Shaping a minibinder against UDP-3-O-acylglucosamine N-acyltransferase

The surface that this binder covers on UDP-3-O-acylglucosamine N-acyltransferase is made mostly of loops, which present aromatic and aliphatic side chains, exposed backbone and a few lysines. The binder has 64 residues, arranged as two helices with a loop tail at the C-terminus. All structures and binding outcomes here are computed, and none comes from an experiment.

Target sequence: MEKNKKLVIVGAGELAMIAYEYFTYDSSYEVVGFAVEREYLRETSLYELPIVPFEELEASFAVHQHEAFVAIPASGLNRLRTRLYEAVKEKGYTCATYISSRAFVWRNAKIGDNCFIFEHNTVQPFVEIGNNVILWSGNHIGHRSVIEDNCFLSSHVVVSGYCRIGNSTFIGVNATINDRINVARDCVIASGSLVNKHLQEPERIYYGAPAQELPKKSALKVKF

Starting binder sequence: RKRLTDEELYEEAKEIARLIVEDRRERRRENGEDDDEDDEEEFEEALAIALQILEGMRWFQDEY

Predicted structure:
């Protein structure tokens, strides 16, 4: 694929390596480097490209000549990725979105920046996906549903039509959200759950089929 | 470097499992049901749920 845009990836872990592969071989972006916060900087190169301190990102990759992508998974219920994404935008970068050439995304779906949409996703008409959203492989996002900013969906999630998935929510593999369901912000929906009613309380963990709330434990306090 | 070790993850899963078991017992009491479930079997089931929750979130953790 012809390269006509330069990209710096924020992160140097597994998702950053995956992002390097997909952007390099399935997009018009040329990845030219990586950035990691100085406290976590261990190596100076990855894929024979430089890894620079995030605090010096602009000095290494001029804002007007590069776009950025923040490739951090779900740590802190998406807080690490969100903080770095906001910092990248404050520095003045445009953030790239990756959509696999093997995903189905209808022409009138809206998708924000810093999103990463893996292969075999189905995004139906009238769907809105916010900023900084990661959809791993094989999800179904039903018509007119909204995935709010900073969400992380694992693989094979079914979000039915007319749903709203609240900001920063994590959905584990193979979970199913029935139609017309609202899920509050900052929730964890465990792998394999069947959500058959609104999940209105934010910052909660839900599990099972049908899904039920894990008592007393905040989704923001889970350690992994 | 924020990823829990397997031992630390197991300790977190045990905490979650205890919360699940305690909630299930409270619900049984509120419904007027006897609390005669097999404690070991119930805990093992809750532990499996807790591990599923935690391991589903741990994949592709932010190590840098």
């Amino acid at each position: 694929m012809e390269k006509n845009k330069k990209l710096v990836i924020v992160g140097a872990g597994e998702l950053a390596m995956i992002a390097y592969e997909y952007f390099t071989y399935d997009s018009s972006y040329e990845v030219v480097g990586f950035a990691v916060e100085r406290e976590y900087l261990r190596e100076t190169s990855l894929y024979e490209l430089p890894i620079v301190p995030f605090e010096e990102l602009e000095a290494s990759f001029a804002v007007h000549q590069h776009e950025a992508f923040v490739a951090i998974p779900a740590s802190g219920l998406n807080r690490l990725r969100t903080r770095l994404y906001e910092a990248v935008k404050e520095k003045g970068y445009t953030c790239a979105t990756y959509i696999s050439s093997r995903a189905f995304v209808w022409r009138n779906a809206k998708i924000g920046d810093n999103c990463f949409i893996f292969e075999h996703n189905t995004v139906q008409p009238f769907v809105e996906i916010g900023n900084n959203v990661i959809l791993w492989s094989g999800n179904h996002i039903g018509h007119r549903s909204v995935i709010e900013d900073n969400c992380f969906l694992s693989s094979h999630v079914v979000v039915s039509g007319y749903c709203r998935i609240g900001n920063s929510t994590f959905i584990g593999v193979n979970a199913t959200i029935n139609d017309r369901i609202n899920v509050a912000r900052d929730c964890v929906i465990a792998s394999g759950s069947l959500v058959n009613k609104h999940l209105q309380e934010p910052e909660r963990i839900y599990y099972g089929a049908p899904a039920q709330e894990l008592p007393k434990k905040s989704a923001l306090k889970v350690k992994f | 470097r924020k990823r829990l070790t397997d031992e630390e993850l197991y300790e977190e899963a045990k905490e979650i499992a205890r919360l699940i078991v305690e909630d299930r017992r409270e619900r049984r009491r509120e419904n007027g049901e006897d609390d005669d479930e097999d404690d070991e079997e119930e805990f093992e089931e809750a532990l499996a749920i807790a591990l599923q929750i935690l391991e589903g979130m741990r994949w592709f953790q932010d190590e840098y």

Each candidate adds its substitutions to the best design so far and is compared with it.

Problem. Does the K2R and R58E candidate retain less predicted affinity than the starting binder?

Solution. No, it retains about the same, and neither substitution is kept. Binder position 2, in the opening loop, has no lasting contact either way. In the second helix, Arg58 rests on target Phe224, which Glu58 only grazes. Binder Leu4 and Leu9 also lose that ring, perhaps offset by new packing from binder Ile16 and Trp59.

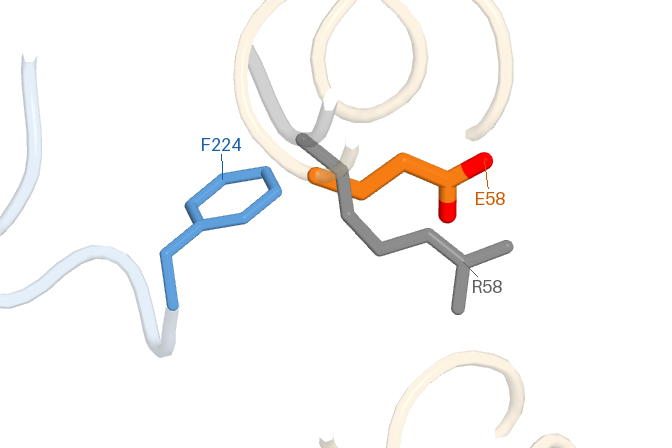
R58E beside target Phe224, with the old side chain gray, the new one orange and target residues blue. Here and below, any dashes link polar atoms that lie close in one sampled model; the description keeps to bonds found in a majority of the models.

Problem. Is predicted binding enhanced by E12D with L19G?

Solution. No, it is diminished, and the pair is dropped. In the first helix, the shorter Asp12 loses Glu12's salt bridge to target Lys217 and its hydrogen bond to the backbone of target Lys223. Gly19 has no side chain to replace leucine against Lys217 and may also loosen the helix.

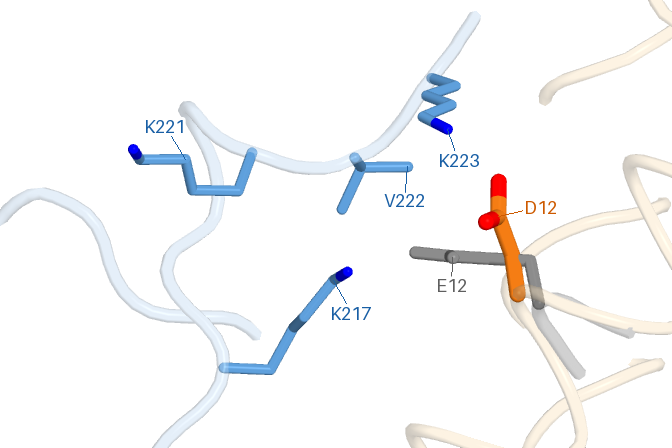
E12D with target Lys217 and Lys223.

Problem. How would F60Y with Y64Q change the modelled interaction?

Solution. It would strengthen it, and both tail substitutions carry forward. Phe60 touches only target Trp136, while Tyr60 adds target Phe152, Ser154 and Phe170, plus a backbone hydrogen bond with Ala74. Gln64 replaces a loosely placed tyrosine, settling among target Val36, Tyr40, Ile72 and Leu84 and hydrogen bonding to Glu37. Either could account for the gain by seating the tail more fully.

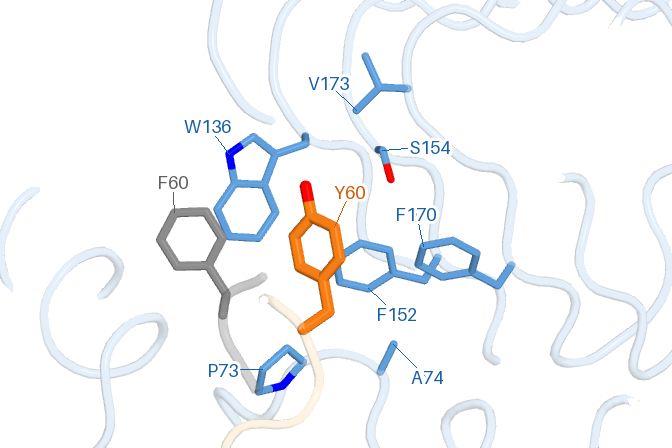
F60Y with target Ala74, Trp136, Phe152, Ser154 and Phe170.

Problem. Is predicted binding lower or higher after L19I and Q52N?

Solution. Higher, so both are kept. Binder residue 19 shifts its contact from target Lys216, its partner in the best design so far, to Pro215, whose ring may suit a branched side chain. In the second helix, Asn52 preserves the hydrogen bond to the backbone of target Ser191 with a less flexible side chain. These modest differences do not clearly explain the gain.

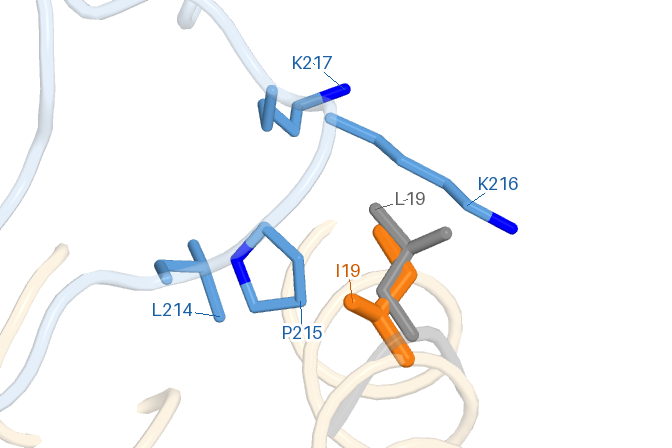
L19I with target Pro215, Lys216 and Lys217.

Problem. Rate L54K with E63P as positive, negative or null for predicted affinity.

Solution. Negative, most likely, and neither is kept. Lys54, in the second helix, retains target Phe224 and adds Val222 and a hydrogen bond to the Lys223 backbone. Tail residue 63 only brushes the target in either form. The contacts do not explain the decline, though lysine brings positive charge near a target lysine and proline may constrain the tail.

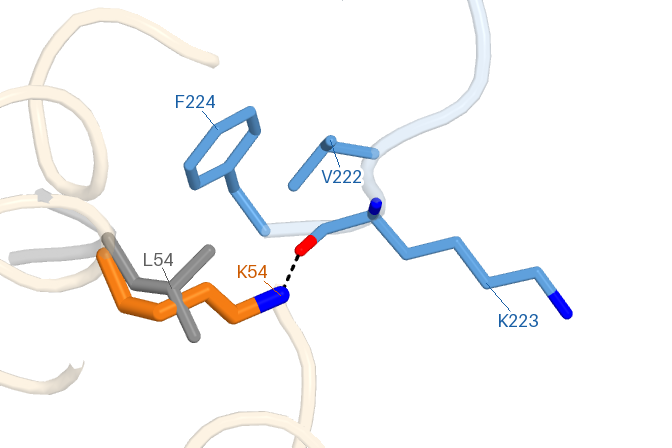
L54K with target Val222, Lys223 and Phe224.

Problem. Does the D23F and N52W candidate retain less predicted affinity than the best design so far?

Solution. Yes, it retains less and is discarded. Phe23, in the first helix, meets target Pro215 just as aspartate does. Trp52 leans on target Ser191 but gives up the backbone hydrogen bond, and binder Ile20 and Arg27 lose target Tyr207 and Gln212, respectively. Added bulk may disturb the seating of the helices.

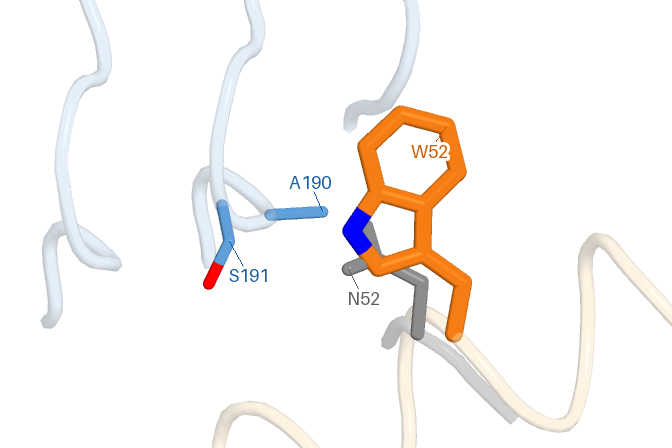
N52W with target Ala190 and Ser191.

Problem. Is predicted binding enhanced by I16K with Y60F?

Solution. No, it is greatly diminished, and both are dropped. Phe60 keeps the contacts of Tyr60, so suspicion falls on the first helix, although the pair is not separated. There Lys16 loses isoleucine's packing against target Leu214 and puts a positive charge beside target Lys217, whose salt bridge with binder Glu12 disappears.

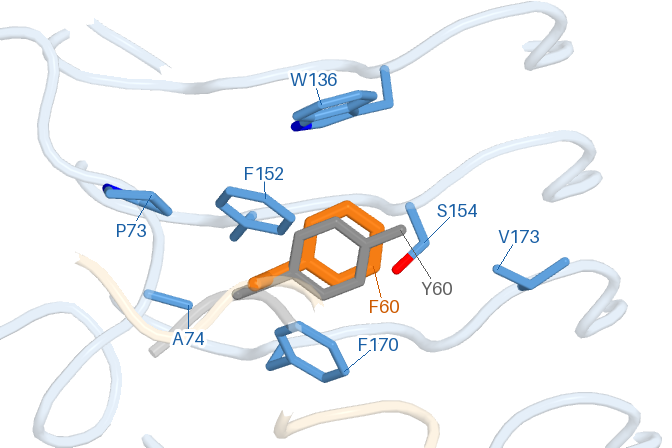
Y60F with target Trp136, Phe152 and Phe170.

Problem. How would L9V with R27S change the modelled interaction?

Solution. It likely wouldn't change it, and neither first-helix substitution is kept. Val9 still reaches target Phe224, while Ser27 loses arginine's hydrogen bond to target Gln212. That bond may be dispensable, or balanced by a renewed one from binder Glu12 to the backbone of target Lys223.

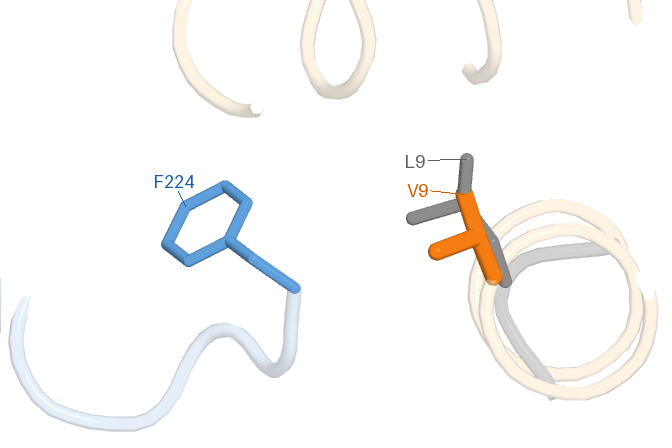
L9V with target Phe224.

Problem. Is predicted binding lower or higher after I19W and R58Y?

Solution. Lower, so the pair is set aside. Trp19 leaves target Pro215 for Lys216 and Lys217, and Tyr58 hardly reaches target Phe224, where arginine rests. Binder Ile20 also loses target Tyr207. The large rings seem to displace useful packing.

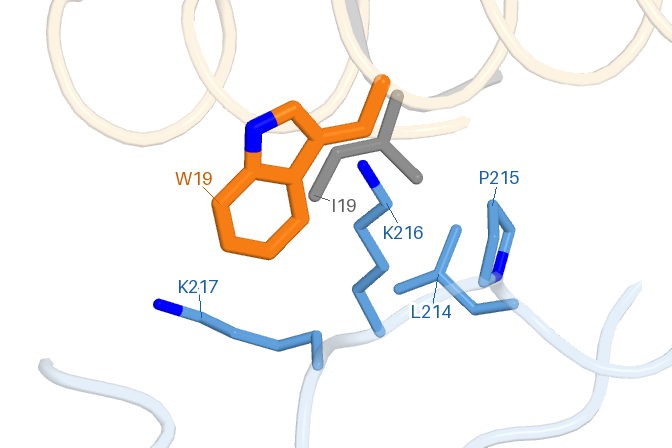
I19W with target Pro215, Lys216 and Lys217.

Problem. Rate N52E with D62K as positive, negative or null for predicted affinity.

Solution. Negative, most likely, and neither carries forward. Glu52 loses the bond to the backbone of target Ser191, plausibly because a carboxylate cannot donate a hydrogen bond as an amide can. In the tail, Lys62 loosens from target Pro73 and loses the hydrogen bond between its own backbone and target Ser75.

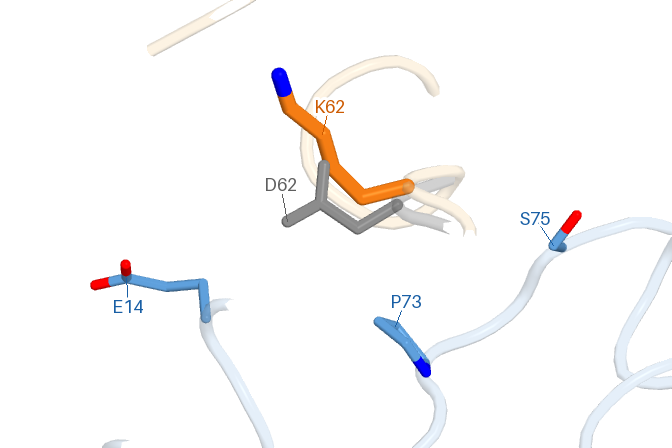
D62K with target Glu14, Pro73 and Ser75.

Problem. Does the E12W and N52Q candidate retain less predicted affinity than the best design so far?

Solution. Yes, far less, and it is discarded. Trp12 lies against target Lys217 and Lys223 but cannot form glutamate's salt bridge. Gln52 still bonds to the backbone of target Ser191. The lost charge pair is the likelier cause, though undoing Q52N may contribute.

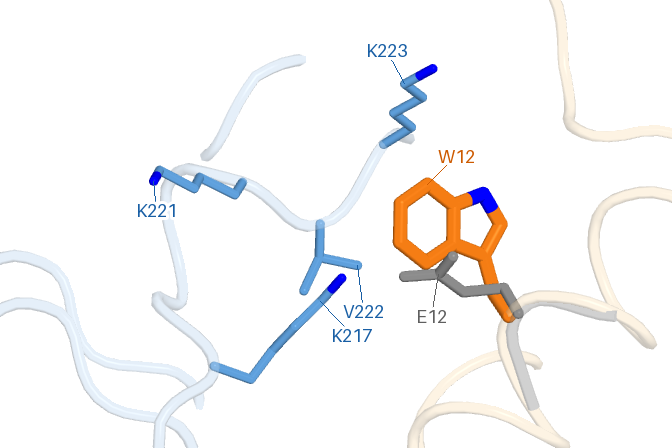
E12W with target Lys217 and Lys223.

Problem. Is predicted binding enhanced by I19V with Y60H?

Solution. No, it is diminished, so Ile19 and Tyr60 stay. Val19 still touches target Pro215, and His60 keeps the aromatic neighbours but loses target Ser154. Both side chains are smaller and probably bury less surface, and polar histidine may suit the aromatic patch less well.

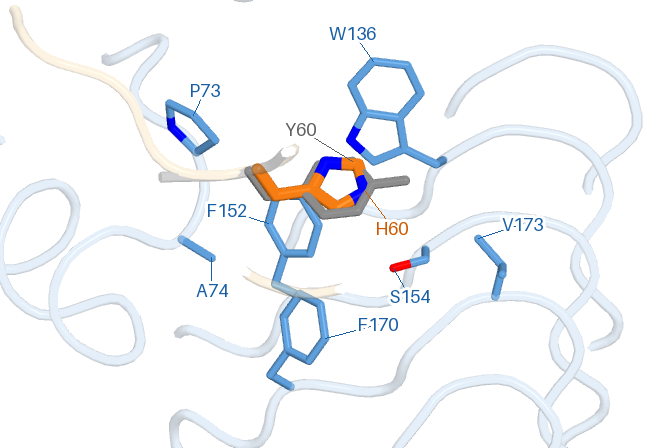
Y60H with target Trp136, Phe152, Ser154 and Phe170.

Problem. How would I20R with E63T change the modelled interaction?

Solution. It would weaken it greatly, and both are dropped. In the first helix, Ile20 sits against target Tyr207 and Leu214. Arg20 gains a hydrogen bond to the tyrosine but loses the leucine, while binder Arg27 and Asn52 lose their hydrogen bonds to the target. Thr63 makes only glancing contact, so a long, charged side chain at a hydrophobic site is the more plausible cause.

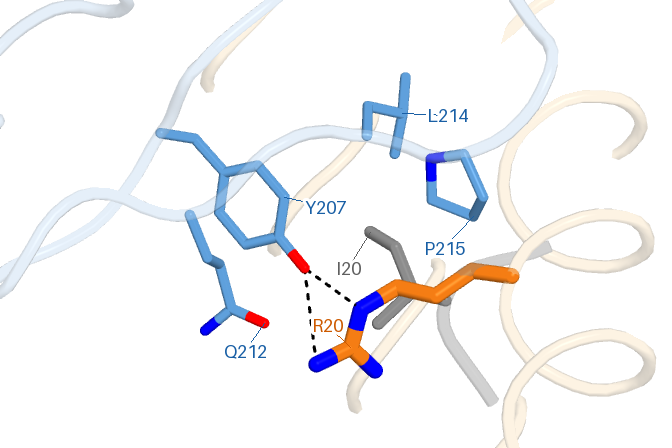
I20R with target Tyr207, Gln212 and Leu214.

Problem. Is predicted binding lower or higher after G56S and D62E?

Solution. Higher, and both carry forward. In the second helix, where glycine scarcely meets the target, Ser56 touches target Ala190 and hydrogen bonds to both the backbone and side chain of Ser191. Glu62 keeps target Pro73 and Ser75, and its extra length reaches Gly13 and a hydrogen bond with the Glu14 backbone. Each small extension appears to close a gap.

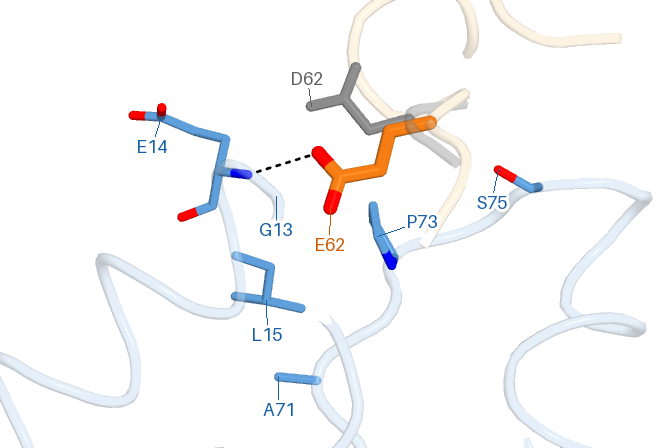
D62E with target Gly13, Glu14, Pro73 and Ser75.

Problem. Rate R24W with Q61E as positive, negative or null for predicted affinity.

Solution. Null, most likely, so neither is kept. In the first helix, Trp24 replaces an arginine with no stable contact and only skims target Tyr207 and Gln212. In the tail, Glu61 retains target Phe224 and adds Ser75 and a hydrogen bond to the Gly76 backbone. The cost of stripping water from its charge may cancel that gain.

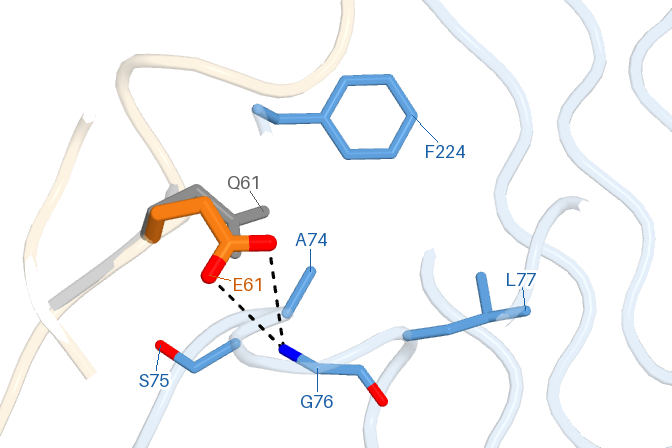
Q61E with target Ser75, Gly76 and Phe224.

Problem. Does the M57V and Q61E candidate retain less predicted affinity than the best design so far?

Solution. No, it retains about the same and is not adopted. In the second helix, Val57 holds target Phe170 and Phe224 but lacks methionine's reach to Ala74, Leu77 and Val188. Glu61 again adds target Ser75 and Gly76. The effects may cancel, or both may be small.

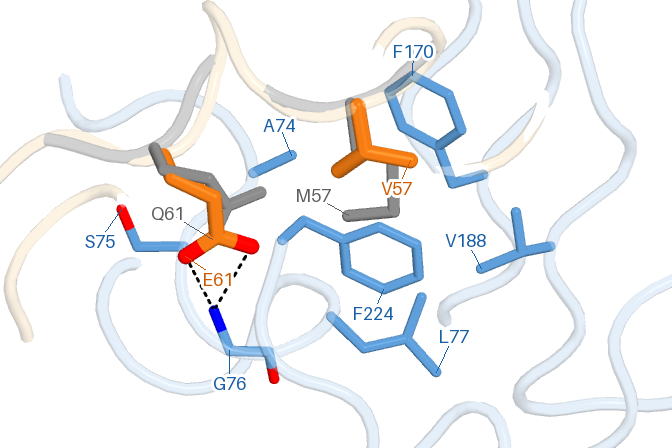
M57V and Q61E with target Gly76, Leu77, Phe170, Val188 and Phe224.

Problem. Is predicted binding enhanced by R1S with R24W?

Solution. No, it is essentially unaltered, and both arginines stay. The binder's first residue has no stable target contact in either form, and Trp24 again only grazes target Tyr207 and Gln212. Both positions seem peripheral.

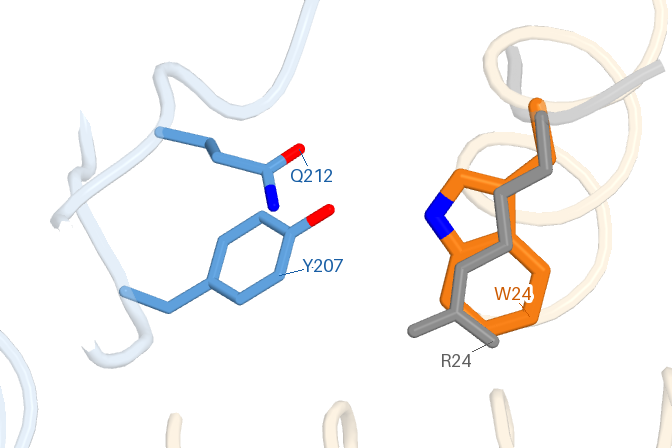
R24W with target Tyr207 and Gln212.

Problem. How would R27K with M57V change the modelled interaction?

Solution. It likely wouldn't change it, and neither is kept. Lys27 loses the hydrogen bond to target Gln212, and Val57 again retains only target Phe170 and Phe224. With Glu61 absent this time, the result suggests that methionine's extra contacts add little.

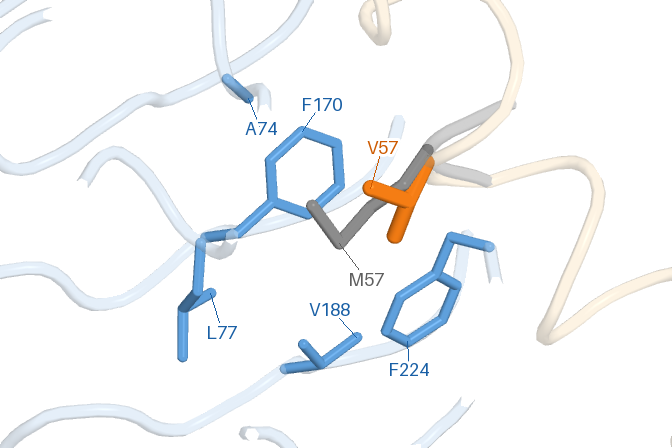
M57V with target Ala74, Leu77, Phe170, Val188 and Phe224.

The best design overall carries L19I, Q52N, G56S, F60Y, D62E and Y64Q. It is predicted to bind far better than the start, and its interface is modelled with confidence.

Final binder sequence: RKRLTDEELYEEAKEIARIIVEDRRERRRENGEDDDEDDEEEFEEALAIALNILESMRWYQEEQ

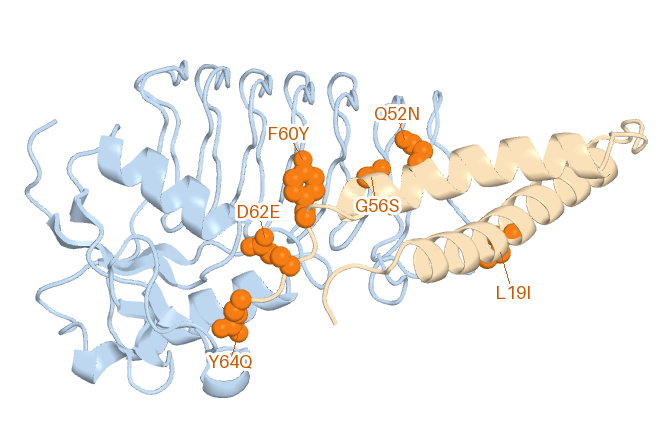
The final complex, with the target pale blue, the binder pale orange and side chains that differ from the start as orange spheres.

Because substitutions come in pairs, the preferences of single positions remain inferences. On the binder's first helix, the predictions favor glutamate at 12 to pair with target Lys217, and medium-sized hydrophobic side chains, here isoleucines, at 16, 19 and 20 over target Tyr207, Leu214 and Pro215. On the second helix they favor compact hydrogen bond donors, Asn52 and Ser56, at target Ser191, and methionine or valine at 57 against target Phe170 and Phe224.

In the tail, they favor Tyr60 among target Trp136, Phe152 and Phe170, Glu62 reaching the backbone of target Glu14, and Gln64 bonding to target Glu37. Binder positions 1, 2, 9, 24, 27 and 61 tolerate the substitutions tried. The predictions argue against positive charge at 16, 20 or 62, tryptophan at 12, 19 or 52, smaller side chains at 12, 19 or 60, and Lys54 combined with Pro63.